Engineer: The target is 5-formyltetrahydrofolate cyclo-ligase from Desulfovibrio: MYPTLFCKESTMSITPLPEQKKALRSRLLRARRAVPPDQRQELAARAHGHLLVSRVWREARAVALYVSLPDELDTAPLLDAAWHAGKTLYLPRVRQQYGLMDFVAVHNRDELRSGPFNLLEPLDSLPGFGPEQAGGDFCPDLFVVPGVGFDRQGRRLGFGGGYYDRFLSGVRQAAADTPPSLVGLCYACQLLDALPAEAWDERMTHICTDEEWLCL

The starting nanobody, numbered sequentially along its chain, is: QVQLQESGGGLVQAGSSLRLACAATGSTFSKYAMGWYRQAPGKQRGMVAIIRSGGSTNYADSVKGRFTISRDNAKNTVYLQMNSLKPEDTATYYCHAIPDDLSVPYFLRPRYWGQGTQVTVSS

Predicted complex (target, then binder):
Amino acid sequence: MYPTLFCKESTMSITPLPEQKKALRSRLLRARRAVPPDQRQELAARAHGHLLVSRVWREARAVALYVSLPDELDTAPLLDAAWHAGKTLYLPRVRQQYGLMDFVAVHNRDELRSGPFNLLEPLDSLPGFGPEQAGGDFCPDLFVVPGVGFDRQGRRLGFGGGYYDRFLSGVRQAAADTPPSLVGLCYACQLLDALPAEAWDERMTHICTDEEWLCL
Amino acid sequence: QVQLQESGGGLVQAGSSLRLACAATGSTFSKYAMGWYRQAPGKQRGMVAIIRSGGSTNYADSVKGRFTISRDNAKNTVYLQMNSLKPEDTATYYCHAIPDDLSVPYFLRPRYWGQGTQVTVSS
Repeated sequence: MYPTLFCKESTMSITPLPEQKKALRSRLLRARRAVPPDQRQELAARAHGHLLVSRVWREARAVALYVSLPDELDTAPLLDAAWHAGKTLYLPRVRQQYGLMDFVAVHNRDELRSGPFNLLEPLDSLPGFGPEQAGGDFCPDLFVVPGVGFDRQGRRLGFGGGYYDRFLSGVRQAAADTPPSLVGLCYACQLLDALPAEAWDERMTHICTDEEWLCL
Repeated sequence: QVQLQESGGGLVQAGSSLRLACAATGSTFSKYAMGWYRQAPGKQRGMVAIIRSGGSTNYADSVKGRFTISRDNAKNTVYLQMNSLKPEDTATYYCHAIPDDLSVPYFLRPRYWGQGTQVTVSS
């Protein structure tokens, strides 16, 4: 019998949290881009099917959506669904000051224009709502939230600028008695068992993918 | 941060040409999509032309064939060559920059604007 001298130790590195998030964003974005273009419409339709029949969507009178990138899970049908159902639709807009955003009520397609990269955006003249206005004239029942990734505890890995985290924290503070539902929307390949996250990050109340609808 | 300064505007007659320039300072210019927007009084500010970091371009239908956007990354400058100008091209023209990173939703990318340069086309 040869002595079993030692198990070889694998090389381990202790990576600071910001570097872990950056590496994970790169991996998840590659996975998203790898979703075959000819499957994207069907996968999106599956996710829409989960969301549109949900109680959260059906009971929402006002929804905050976003305009998806070409390789993101498509949101365009959700905009149409919101208008056809008579919901108030809000879309995000970055302010000139770095790190700040607001939401703009968009009542129909005439209030959208083609922006950079041929993506639709709200007209400049439309008034925006900050998070401090939540619970008053700005009253979304539901935010559908983009992210690079999500986990099964409702954590979200964003794009690095903190825009949604700051905005949603402000909404929670301003509308603490009537907080909106927060639905993370992504492809199934962007949903992990666990993400590194800050303790103060806003948690999703639901996750919607092409494969499942998670209530958290 | 990116700072943008336009030049080259003025008053010209219909059918004339103008060349706008926009000098950028600050962050790495070569990683930005650069563009020109315009706003006539009482109208919404609208896209005129955009040039991607890789050089591909897109134009508003109203200017296709007449306007050409180009960039010089060595000089951190974007240009708009405007030919066959019409009175309806009268507007304030704004230089625009946005990071050309398709992994981030464009509504989450910081946008930078110049102060604007006036173009007036008389008939």

Analyst: Every structure and binding outcome here is a computational prediction, not a measurement.

Engineer: The first step is I98→V/S103→D, both in the binder's CDR3 loop. What happens?

Analyst: Computed binding is about level, so the start remains the running best. V98 rests on target F117 as isoleucine does. D103 stays against target L29 and gains a salt bridge to R33, but sits near the like-charged D71. The binder's framework also loses contacts with target L123, D124 and S125, so gains and losses may cancel.

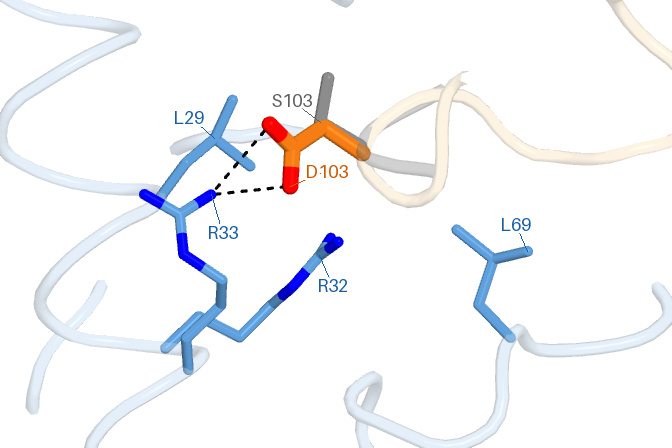
S103→D beside target L29 and R33, with the old side chain gray, the new one orange and target residues blue. The close-ups each come from a single predicted structure, whose polar contacts are dashed; some don't hold up in repeat predictions, and the text doesn't count them.

Engineer: What about Y106→D, further along CDR3?

Analyst: Predicted binding hardly changes, and the swap is not kept. Tyrosine lies against target F117, L119 and E121 and hydrogen-bonds to the backbone there. Aspartate retains only the L119 packing and brings its negative charge near E121. The same framework contacts disappear, but binder D100 and L102 settle onto target F117, which may compensate.

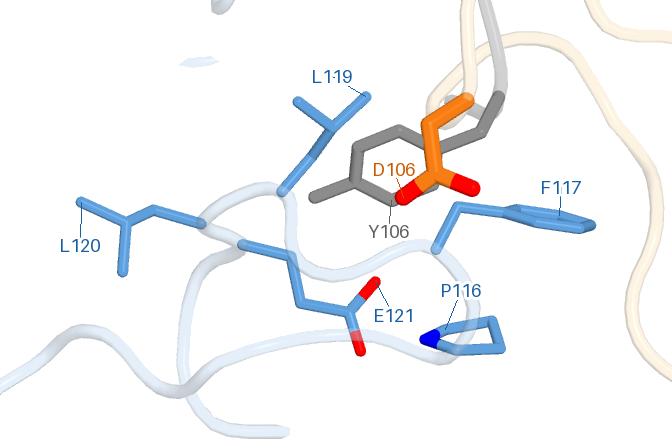
Y106→D among target F117, L119 and E121.

Engineer: And P99→L/Y106→F, in the same loop?

Analyst: The modelled interface deteriorates, with no reliable placement of the binder. Phenylalanine lacks tyrosine's hydrogen-bonding hydroxyl, though the previous step suggests Y106 is replaceable. P99 only grazes target F117, but its rigid ring may shape the loop. Either swap could be responsible.

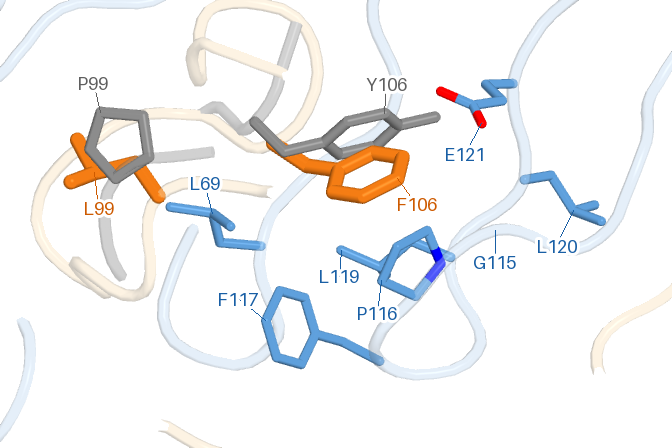
P99→L/Y106→F near target P116, F117 and L119.

Engineer: How does A33→S/L102→I fare, pairing CDR1 with CDR3?

Analyst: Computed binding goes down sharply. Binder A33 sits against target F117, where a polar serine may be less suitable. L102 just brushes target R32 and L69, and isoleucine branches closer to the backbone. The variant's pose is uncertain, and these modest contacts don't explain so large a loss.

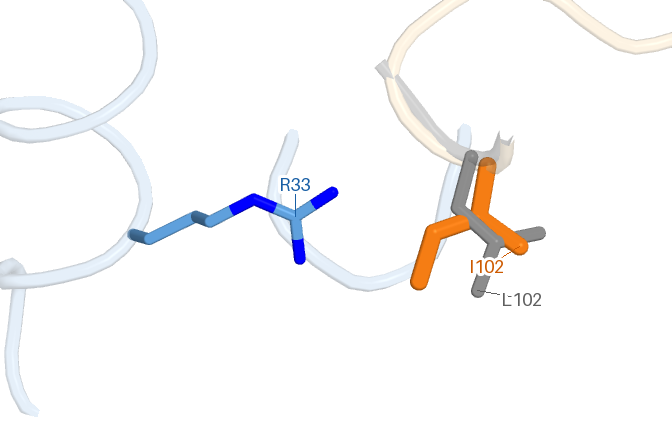
L102→I next to target R33.

Engineer: Suppose CDR3 takes two lysines, S103→K/L108→K.

Analyst: That is expected to hurt badly, and no dependable pose emerges. Binder L108 nestles among target M101, F159, Y163 and Y164, a hydrophobic pocket where burying a charge is probably costly. Binder position 103 touches target L29, and a lysine there might also repel nearby R33.

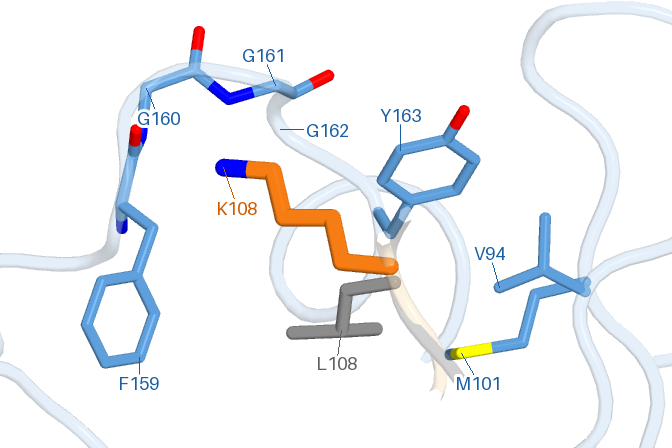
L108→K amid target M101, F159 and Y163.

Engineer: What comes of N58→G/R111→G, in CDR2 and CDR3?

Analyst: Predicted binding is weaker, and the binder's placement becomes unclear. The swaps remove the side chain that hydrogen-bonds to target N118, and the one that leans on target P116 and forms a salt bridge with E121. Glycines may also loosen both loops.

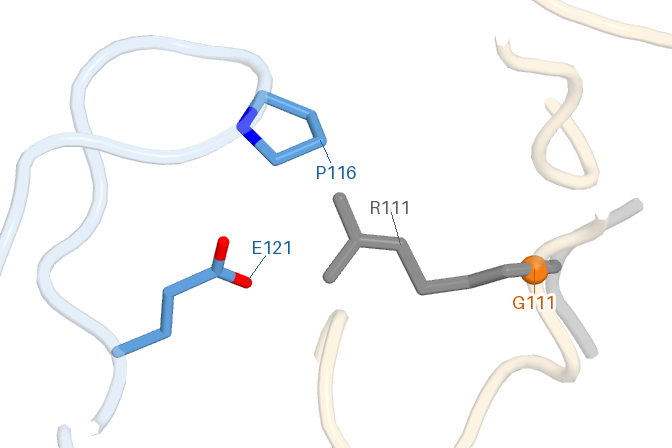
R111→G by target P116 and E121.

Engineer: In those same loops, what does N58→Y/L102→V/S103→N do?

Analyst: The modelled interface improves, making this the running best. N103 keeps the contact with target L29, and its neutral amide adds a hydrogen bond to R33. Y58 trades the hydrogen bond to target N118 for light contact with F117 and N118, V102 skims target L69, and binder Y106 comes off target F117. The new bond may help, but no swap is isolated.

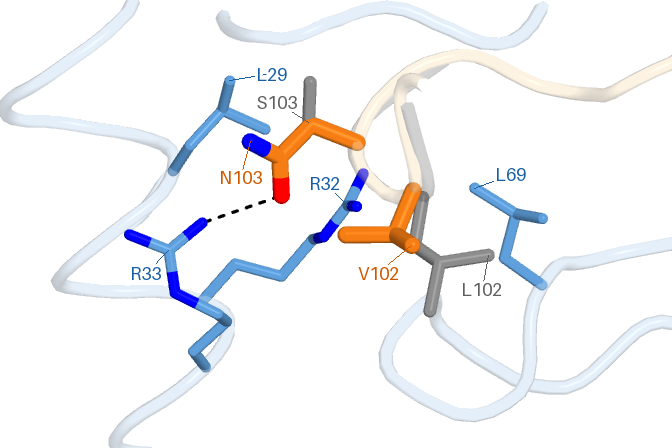
L102→V/S103→N near target L29, R33 and L69.

Engineer: From there, how about F107→L/P110→F in CDR3?

Analyst: It is far inferior by the score, with no trustworthy pose. Binder F107 fits against target Y66, P92 and Y164, and binder P110 against target Y98. Leucine gives up the flat aromatic face, while phenylalanine at 110 adds bulk and frees the backbone. Either could unsettle the loop.

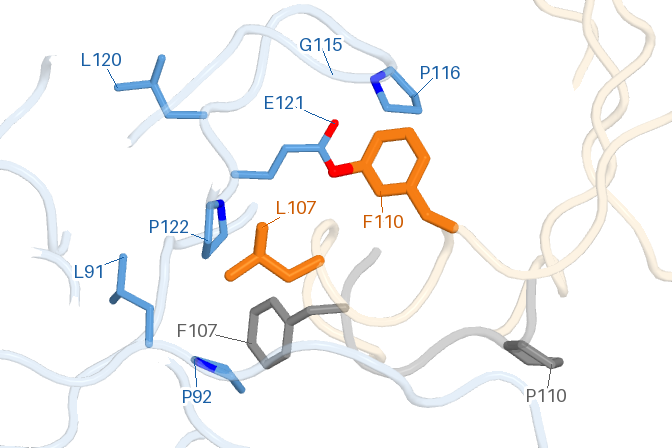
F107→L/P110→F with target P92, P116 and L120.

Engineer: And revisiting two positions with Y58→W/V102→P?

Analyst: Computed binding goes down. The larger W58 finds no consistent contact, and P102 only skirts target R32 and L69. Binder D100 and Y106 gain packing on target F117, but binder V104 leaves target F159 and binder L108 leaves target Y164. Proline may be bending CDR3 away from that aromatic patch.

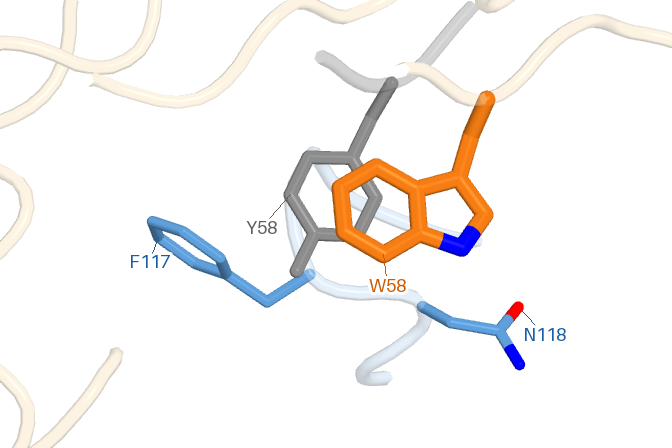
Y58→W beside target F117 and N118.

Engineer: What if both P105 and P110 in CDR3 change, as P105→R/P110→W?

Analyst: Predicted binding is much weaker. P105 lies on target L69 and F159, a greasy surface that seems a poor home for arginine, and tryptophan may crowd target Y98. Losing both prolines could also relax the loop, though the new pose is too uncertain to tell.

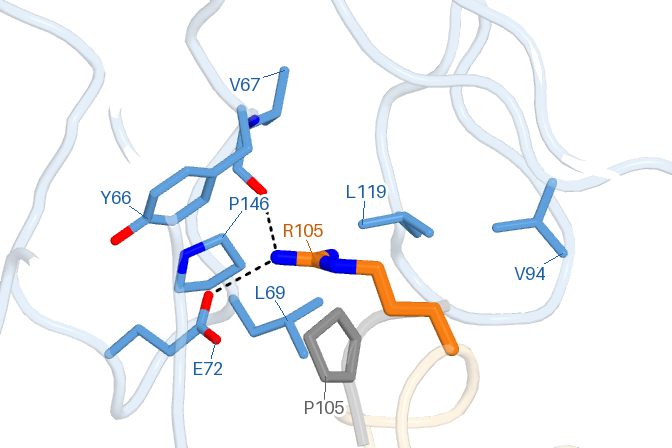
P105→R near target V67, L69 and E72.

Engineer: Does I98→A/L108→H, also in CDR3, make a difference?

Analyst: The modelled interface deteriorates severely, leaving no well-defined pose. Alanine shortens a side chain that now rests on target P116. Histidine puts a polar ring where leucine meets target M101, F159, Y163 and Y164. As with lysine, a mismatch in that pocket is plausible, but a second swap clouds the cause.

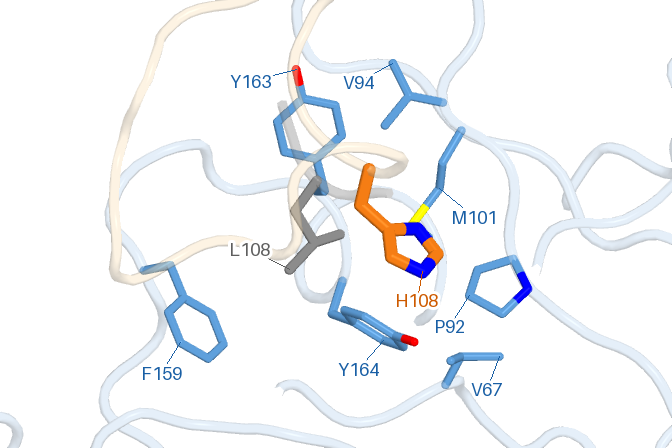
L108→H, laid onto the earlier design's pose, among target M101, F159, Y163 and Y164.

Engineer: What does F107→A do alone?

Analyst: Computed binding drops steeply. Alanine still touches target P92 and makes a backbone hydrogen bond with V94, but cannot reach Y66 or Y164. Binder Q44 and R45 also lose contacts with target L123, D124 and S125. New contacts with target F117 and E121 apparently fail to compensate in this sequence.

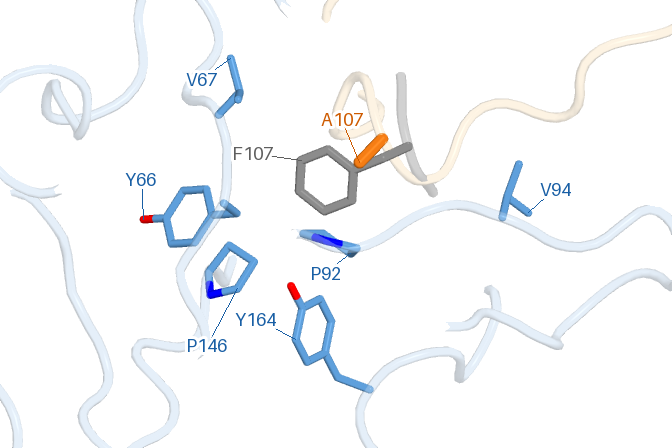
F107→A facing target Y66, P92 and Y164.

Engineer: And the longer side chain of F107→Q?

Analyst: This is far inferior to the running best by the score, and the binder cannot be placed reliably. A flexible, polar amide probably suits the rings of target Y66, P92 and Y164 poorly.

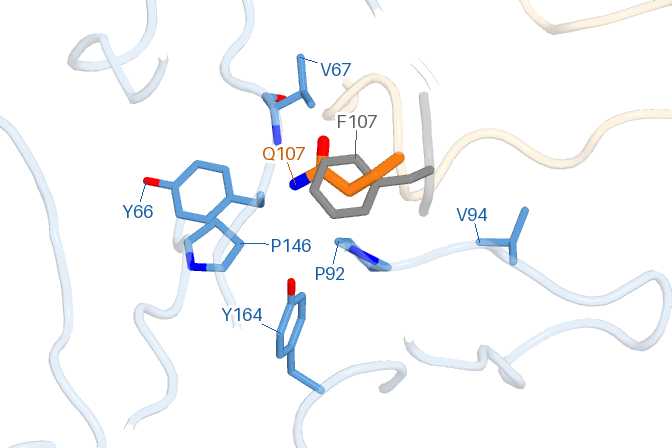
F107→Q with target Y66, P92 and Y164.

Engineer: Two residues along, what about R109→L?

Analyst: Predicted binding is stronger, and the swap joins the running best. Arginine makes only glancing contact with target L69, V94, F117 and Y163, and leucine likewise with V94 and F117. Binder Y106 regains its packing on target F117. The benefit may come from removing a charge from largely nonpolar surroundings.

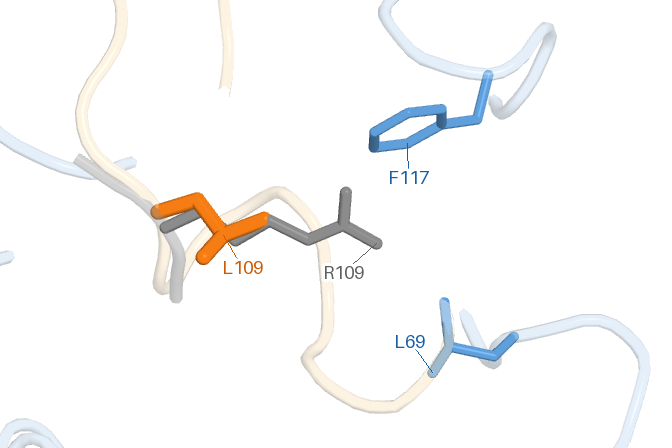
R109→L near target L69 and F117.

Engineer: With that in place, how does V102→L/F107→G do?

Analyst: It is expected to hurt a great deal. L102 gains packing on target L69 and F117 and a backbone hydrogen bond to R32. G107 bonds to the backbone of target V94 but has no side chain to meet Y66, P92 or Y164, and binder L108 slips off target F159. Glycine is the likelier culprit, given its flexibility and the lost packing.

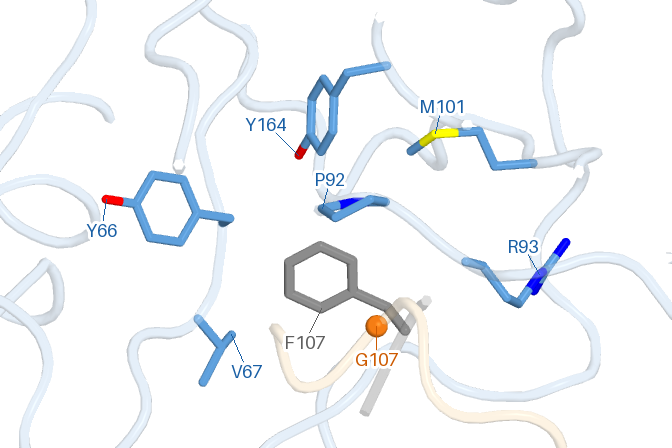
F107→G opposite target Y66, P92 and Y164.

Engineer: What about combining two earlier swaps, I98→V/F107→A?

Analyst: Computed binding goes up, and both are carried forward. V98 keeps target P116 but releases F117. A107 again touches target P92 and bonds to the V94 backbone. Binder Y37, H96 and D100 gain contacts with target R113, P116 and F117 respectively, although binder Q44 and Y106 lose some of theirs.

Engineer: Why does alanine fare so differently this time?

Analyst: It now comes with V98 and L109. Perhaps these let the binder settle differently around a small residue at 107, but the contacts don't establish the cause.

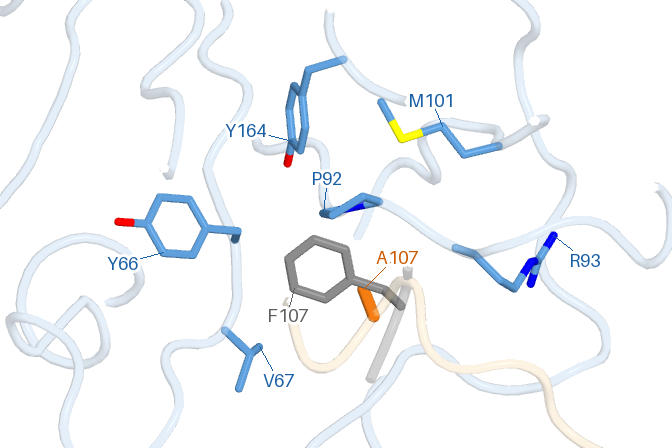
F107→A alongside target Y66, P92 and M101.

Engineer: How about three CDR3 swaps together, P105→L/Y106→H/L108→F?

Analyst: Predicted binding is far weaker, with no credible pose. By now binder Y106 is surrounded by target V67, L69, P116, F117, L119 and L120, and hydrogen-bonds to the backbone of P116 and L119. Histidine may be too short for that role. Leucine removes proline's constraint beside target F159, and phenylalanine may overfill the pocket around binder position 108.

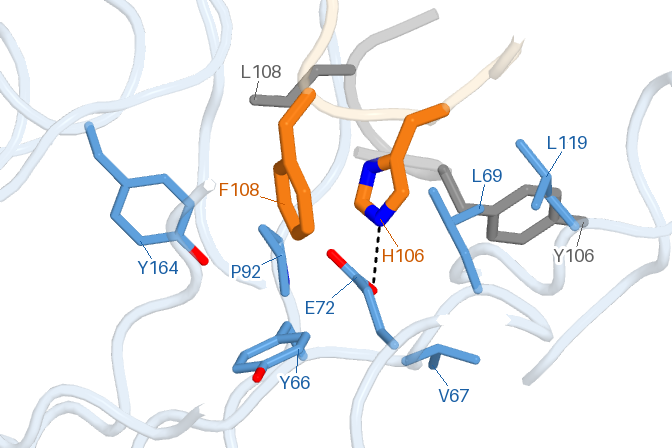
Y106→H/L108→F among target V67, L69, L119 and Y164.

Engineer: And V102→L/N103→S, restoring two starting residues?

Analyst: The modelled interface improves, so this becomes the running best. L102 keeps valine's backbone hydrogen bond to target R32, and its longer side chain reaches F117. S103 loses the bond to target R33 and only brushes L29 and F159. That bond appears dispensable here, perhaps outweighed by leucine's packing.

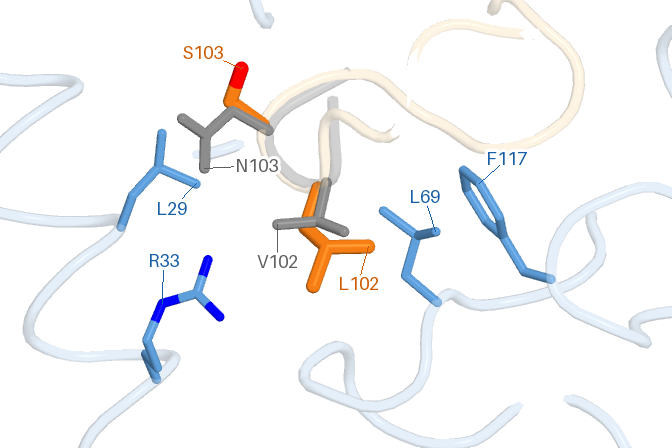
V102→L/N103→S near target L29, R33 and F117.

Engineer: Which design comes out best overall?

Analyst: That one, which is far superior to the start by the score and has a confidently predicted interface. Its net swaps are N58→Y/I98→V/F107→A/R109→L, giving: QVQLQESGGGLVQAGSSLRLACAATGSTFSKYAMGWYRQAPGKQRGMVAIIRSGGSTYYADSVKGRFTISRDNAKNTVYLQMNSLKPEDTATYYCHAVPDDLSVPYALLPRYWGQGTQVTVSS

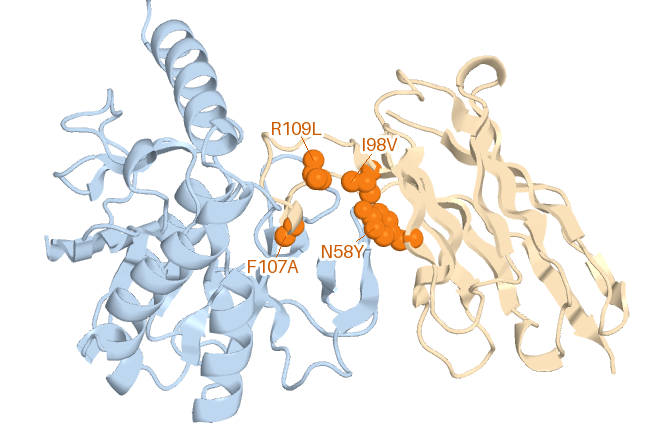
The whole final complex, with the target pale blue, the binder pale orange and side chains that differ from the start as orange spheres.

Engineer: So what does this target want from a binder?

Analyst: The predictions favor a largely hydrophobic CDR3. Binder L108 fills the pocket of target M101, F159, Y163 and Y164, with binder V104 and P105 also covering F159. Target P116 and F117 form another focus, enclosed by binder A33, I50, R52, H96, V98, D100, L102, Y106 and L109. Leucine in place of arginine at 109 is the only gain traced to a single swap. Polar contacts complete the interface: binder Q44 with target S125, R45 with target D124, and R111 with target E121.

Engineer: And what should a design avoid?

Analyst: The predictions disfavor variants with charged, polar or bulkier residues at binder position 108, or without the prolines at 99, 105 and 110, though all of that evidence comes from combined swaps. At 107 they favor phenylalanine, or alanine in the company of V98 and L109, while variants with glutamine, leucine or glycine fare poorly. A swap's predicted effect can reverse as other residues change, so it needs judging in the sequence that will carry it.